Reshaping a minibinder against a Clostridioides difficile tetratricopeptide repeat protein

The starting design is an 80-residue minibinder that lays its first and third helices against a helical face of a tetratricopeptide repeat protein from Clostridioides difficile. All structures and changes in binding here come from computation, not experiment.

Target sequence: VVYSGKTKKYISESIYQLAITNKLLGNKDEAIKYYKKYINTYTKNDQYYDDSYYELGMLYYDNGDLKNAQQTFYSLRSEVPDSMYNNSKIKEILSEK

Starting design: MIRKIIKELLRILKKYVESAENDDHHSPLGYLKKPFKKVREKYESGDIPSAISSDAEGNDSKLIIIARKIIIILEYILDD

Computed backbone of the complex, before any changes:
């Protein structure tokens, strides 16, 4: 139990670091993989949940995948309605055709 | 140089995450200690440039900071 609690904390931090570091290295597919892992594994009560949603949506958007970007940002708005990421940039993207 | 160090750190971190996801009690983390020690020595003894605009366009500076973060995490998990 103690190991599980300690391990869980560092697992979630590790998944986020894998995602953001791969993004900075230009490994977009790996970054997307780990951001998806984070949001599928954790909840809005976890430190990087809305950050991971935002970053995933922006990776899709920057890749030209408007449908997945918009789906991701709709999910962010639904899952974390009070997130600071629900801002004018995301609203603009959600309005695109 | 920092990109090589980061790639080694990511490999170790990935193995840690994979071990935890598989809930594999027969695969202790000890096998990661030696590779971690090696890459940490490269980071600490390597000629890592200061985060300066001339050799890093911001990303290398972020990678140096992130490498330190990852090292701290791995020290907690692997060293003691």
């Amino acid at each position: 139990v103690v190991y599980s609690g300690k391990t869980k904390k560092y697992i979630s931090e590790s998944i986020y670091q894998l995602a953001i570091t791969n993004k900075l290295l230009g490994n977009k597919d790996e970054a997307i993989k780990y951001y998806k892992k984070y949001i599928n594994t954790y909840t809005k009560n976890d430190q990087y949940y809305d950050d991971s949603y935002y970053e995933l949506g922006m990776l899709y958007y920057d890749n030209g995948d408007l449908k997945n970007a918009q789906q991701t940002f709709y999910s962010l708005r639904s899952e974390v309605p009070d997130s600071m990421y629900n801002n004018s940039k995301i609203k603009e993207i959600l309005s695109e055709k | 140089m920092i990109r090589k160090i980061i790639k080694e750190l990511l490999r170790i971190l990935k193995k840690y995450v994979e071990s935890a996801e598989n809930d594999d009690h027969h695969s202790p983390l000890g096998y990661l200690k030696k590779p971690f020690k090696k890459v940490r020595e490269k980071y600490e003894s390597g000629d890592i440039p200061s985060a300066i605009s001339s050799d890093a366009e911001g990303n290398d500076s972020k990678l140096i900071i992130i490498a330190r973060k990852i090292i701290i995490i791995l020290e907690y998990i692997l060293d003691d």

On binder helix 1, I6, L10, L13, V17 and A20 follow a largely nonpolar strip formed by target L25, T21, L18, I15 and I11. Helix 3 runs alongside, from target L24 to Y10. Substitutions are always in the binder, and each mutant is built on and compared with the current lead, initially the starting design.

What does K34E/Y76D do, given that K34 on helix 2 has no lasting target contact and Y76 on helix 3 rests against target Y10? The ranking is essentially unchanged, and neither substitution is kept. E34 stays out of the interface, while D76 still meets target Y10 and adds a hydrogen bond, perhaps compensating for the lost ring.

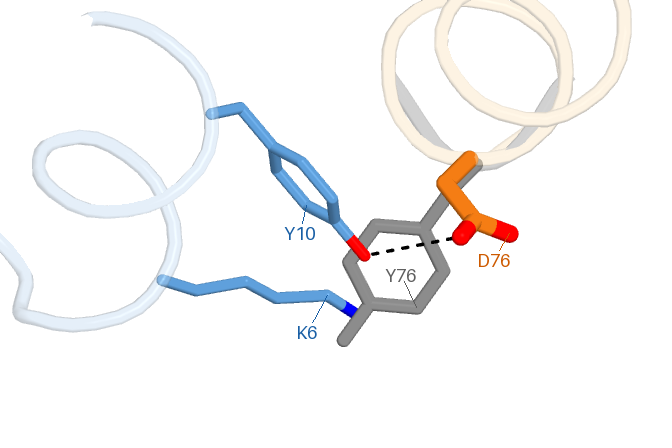
Y76D beside target K6 and Y10, with the old side chain gray, the new one orange and target residues blue. Only one of the repeated predictions is pictured each time, with dashes for its possible hydrogen bonds; the text counts only contacts that most of the models share.

How does E21D/I70M fare, when E21 on helix 1 forms a salt bridge with target K37 and I70 on helix 3 grazes target Q17 and T21? By the model, it is about as likely to bind, so the lead stands. The shorter D21 keeps the bridge, suggesting that charge matters more than length, and M70 only brushes target T21.

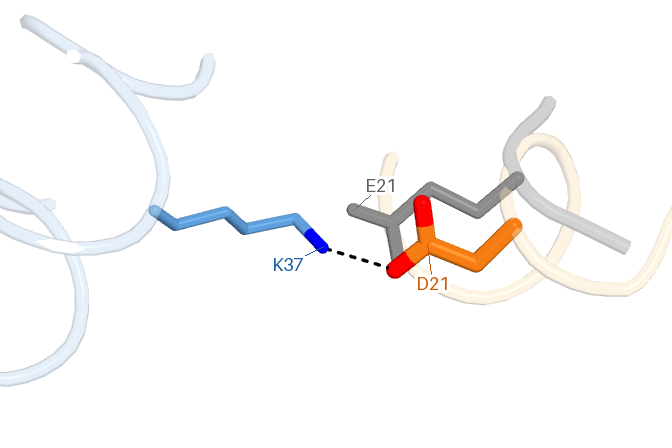
E21D beside target K37.

What follows from L13Y/I77T, where L13 on helix 1 lies against target S14 and L18, and I77 on helix 3 against target Y10? Predicted stability hardly moves, and the pair is dropped. Y13 hydrogen-bonds to target S14 and reaches Q17, but T77 retains little contact and binder Y16 loses some packing. Gains and losses may cancel.

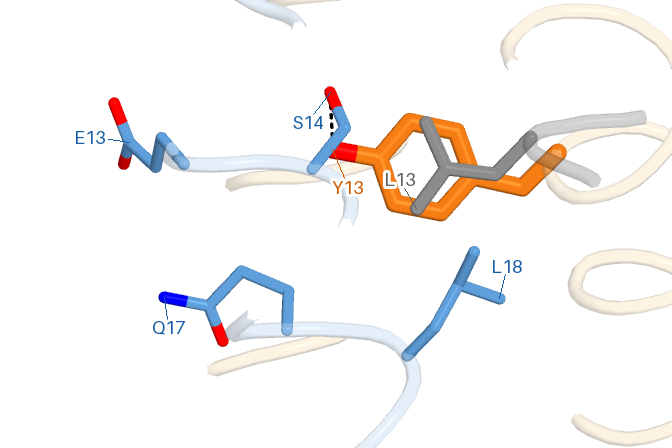
L13Y among target E13, S14, Q17 and L18.

How does helix 3 take L63V/K69L, with L63 covering target L24 and L25 and K69 just reaching target Q17? The mutant ranks far lower and is discarded. The model cannot place it reliably, so no contacts explain the result. Valine is shorter than leucine and less suited to helices, but either substitution could be responsible.

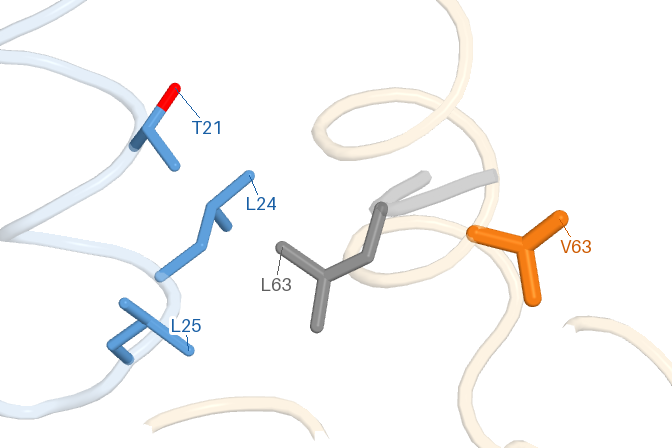
L63V laid onto the earlier design's pose, near target T21, L24 and L25.

What about V17L/S27I, where V17 on helix 1 sits against target S14, I15 and L18, and loop residue S27 has no regular partner? It ranks level with the current lead, which stays. L17 contacts target I11 and I15, apparently trading one nonpolar fit for another, and I27 remains unengaged.

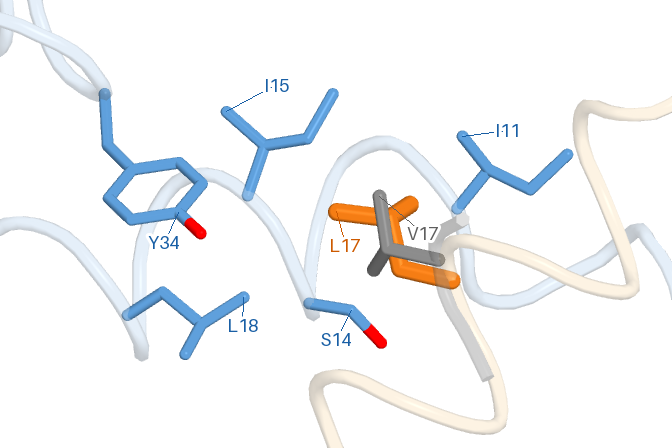
V17L among target I11, S14, I15, L18 and Y34.

What happens with V17L/Y76D, which replaces both the valine against target S14, I15 and L18 and the tyrosine against target Y10? The pair is predicted to stabilize the complex and becomes the current lead. L17 again meets target I11 and I15, D76 hydrogen-bonds to target Y10, and binder E21 now leans on target I11. Each substitution was neutral with a different partner, so small benefits may add up here, or the earlier partners may have masked them.

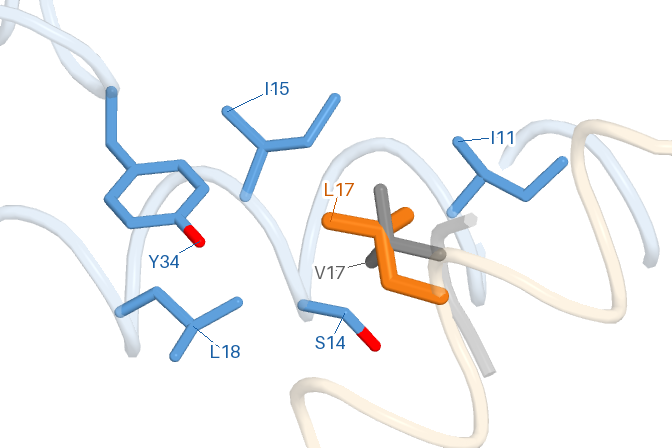
V17L, in the mutant with Y76D, among target I11, S14, I15 and L18.

Does side-chain branching matter in L63I/I73L, where these helix 3 residues touch target L24 and E13, respectively? The model sees little difference, and the lead is retained. I63 only skims target L25, while L73 contacts target Y10 and E13, and binder D76 loses its hydrogen bond. Contact seems to be redistributed without net gain.

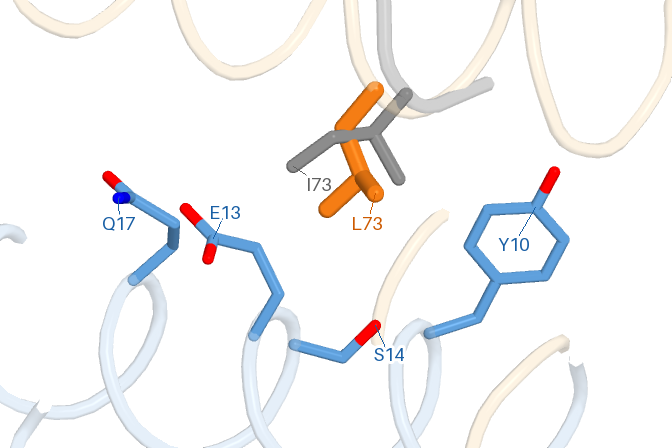
I73L beside target Y10, E13, S14 and Q17.

What comes of R3I/N59I, when R3 on helix 1 brushes target L24 and L25, and N59 on helix 3 hydrogen-bonds to the backbone of target L24? The ranking holds steady, and neither is adopted. I3 grazes target L25 and I59 makes no lasting contact, which suggests that the lost hydrogen bond contributes little.

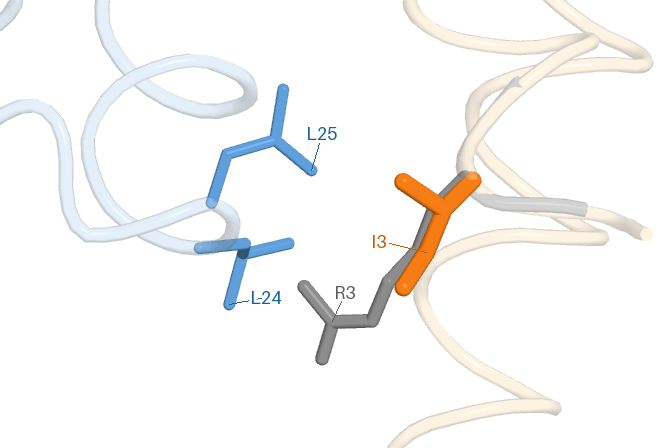
R3I near target L24 and L25.

How does L29V/I66V compare, with L29 in a loop outside the interface and I66 on helix 3 against target I20? Binding is predicted to be about as likely, leaving the lead in place. V29 finds no partner, and V66 shifts to target T21 and L24, possibly offsetting losses elsewhere, including the hydrogen bond from binder D76.

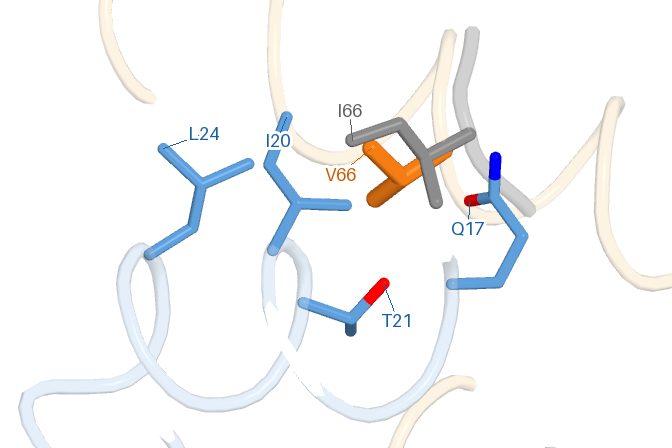
I66V among target Q17, I20, T21 and L24.

What does H25Y/H26E change, given that neither loop histidine holds on to the target? Predicted stability is much the same, and the histidines stay. Neither replacement makes a persistent contact, probably leaving the new ring and charge little to act on.

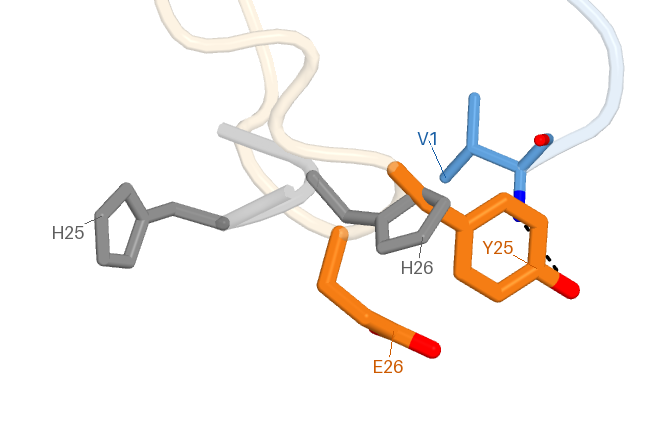
H25Y/H26E near target V1, with the old binder laid onto the new pose.

Where does L13V/K62H rank, when L13 meets target S14 and K62 on helix 3 lies along target L24? It ranks lower and is set aside. V13 still contacts target S14, along with L18, but H62 scarcely reaches target L24. Losing lysine's long hydrocarbon stem may hurt, as may putting valine in a helix, and this pair cannot separate the two.

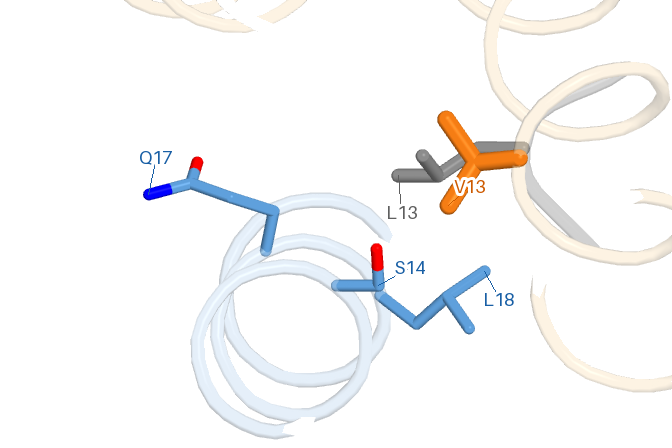
L13V beside target S14, Q17 and L18.

What is the effect of E21K/D23P, where E21 touches target I11 and pairs with target K37, while loop residue D23 has no stable contact? The pair is predicted to destabilize the complex and is not kept. P23 reaches target Y3, but K21 puts a positive charge beside target K37. Exchanging attraction for repulsion is the likely cost, consistent with the earlier tolerance of aspartate.

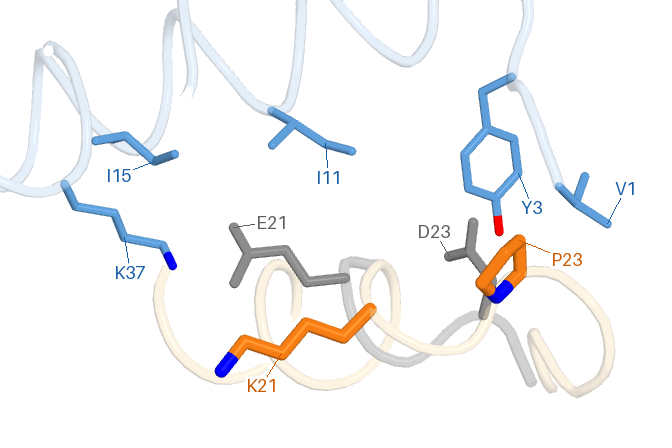
E21K/D23P with target V1, Y3, I11, I15 and K37.

And D23P/L63I, which alters that same free loop residue and the leucine against target L24? This mutant ranks alongside the current lead without replacing it. P23 has no lasting contact, and I63 keeps hold of target L24. Proline is tolerated here, which strengthens the case against E21K.

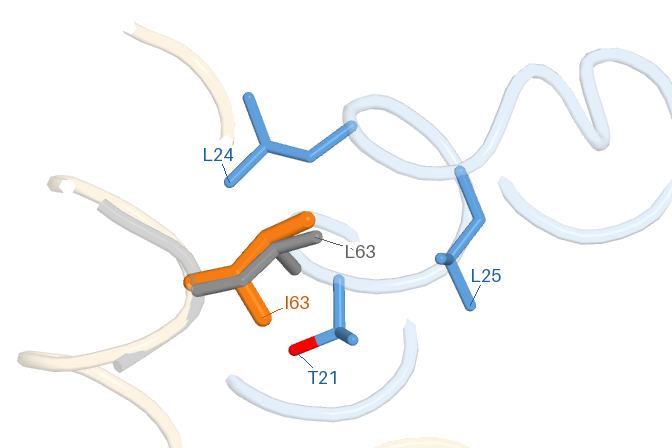
L63I beside target T21, L24 and L25.

How does helix 1 respond to Y16M/A20W, with Y16 against target Y10 and S14, and A20 against target I11? By the model, the mutant is less likely to bind, so it is dropped. W20 spreads over target T7, Y10 and I11, but M16 only grazes target S14, and binder E21 leaves target I11. The tyrosine ring may be missed, or tryptophan may crowd a space suited to alanine.

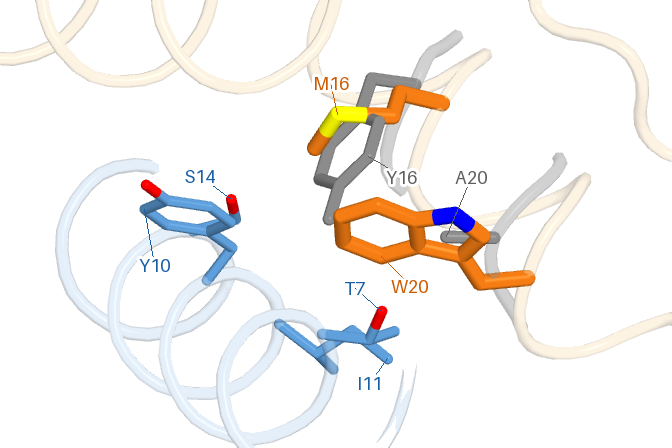
Y16M/A20W beside target T7, Y10, I11 and S14.

What results from I6V/I70R, when I6 on helix 1 covers target T21 and L25, and I70 lightly touches target Q17 and T21? The predicted destabilization is large, and the lead stands. No dependable bound arrangement emerges, so contacts offer no explanation. One possibility is that a long, charged arginine fits poorly where isoleucine and methionine are both accepted.

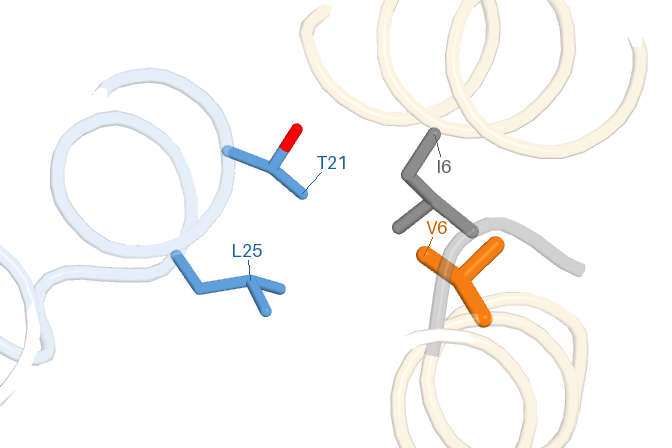
I6V near target T21 and L25.

What does L10A/I66L do, given that L10 on helix 1 presses against target L18 and T21, and I66 against target I20? It ranks higher and becomes the current lead. A10 keeps only faint contact, while L66 spans target I20 and T21. Binder R3 also settles against target L25, and binder K14 against target L18. Removing bulk may let neighboring side chains fit better, though neither substitution can be credited alone.

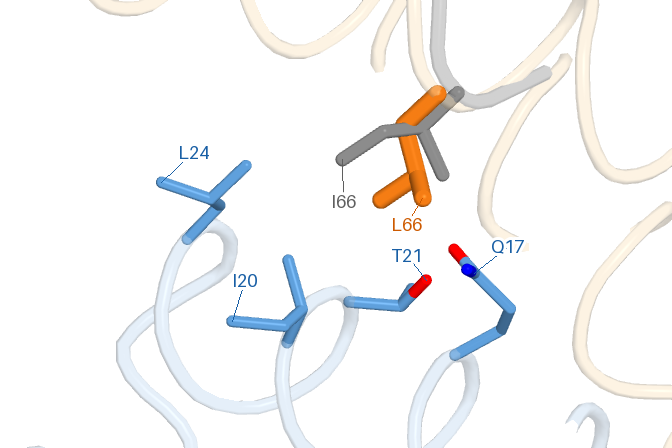
I66L among target Q17, I20, T21 and L24.

How does I6A/K62R fare, with I6 now resting on target L25 and K62 on target L24? The prediction is about even, and neither is carried forward. A6 only brushes target T21 and L25, while R62 maintains contact with target L24 but approaches the like charge of target K23. Tolerance of alanine hints that I70R drove the large drop in I6V/I70R, although the lead has since changed.

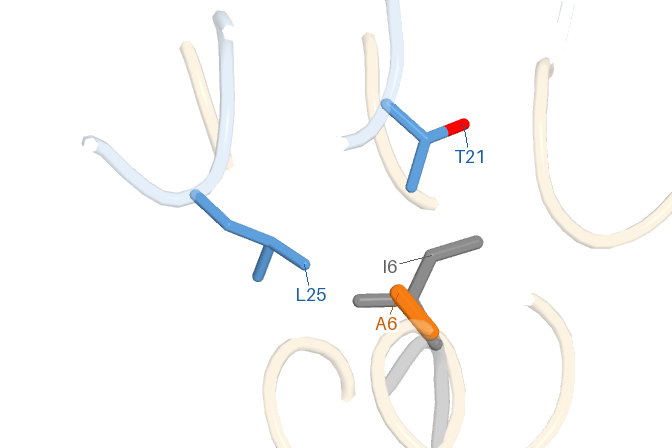
I6A near target T21 and L25.

The best design overall is L10A/V17L/I66L/Y76D, which ranks higher than the start and has a confidently predicted interface.

Its sequence: MIRKIIKELARILKKYLESAENDDHHSPLGYLKKPFKKVREKYESGDIPSAISSDAEGNDSKLIILARKIIIILEDILDD

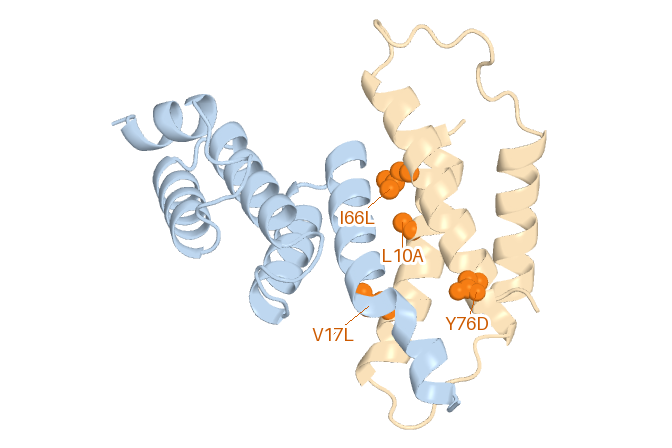
The whole final complex, with the target pale blue, the binder pale orange and side chains that differ from the start as orange spheres.

The predictions favor a binder that covers this target's nonpolar strip with well-fitted side chains, since extra bulk does not reliably help. On helix 1, that means leucine or tyrosine at 13 over target S14 and L18, tyrosine at 16 beside target T7 and Y10, leucine at 17 against target I11 and I15, and alanine at 20. An acidic residue at 21 complements target K37. Near target T21, alanine at 10 is favored together with leucine at 66.

On helix 3, the model favors a long side chain at 62 and leucine or isoleucine at 63 by target L24, and a nonpolar residue at 73 by target Y10. Aspartate at 76, favored together with L17, hydrogen-bonds to target Y10 and, in the final design, forms a salt bridge with target K9. The loop substitutions show no clear benefit. The predictions argue against positive charge at 21 and probably 70, and against L63V/K69L, L13V/K62H and Y16M/A20W, where the blame within each pair remains unresolved.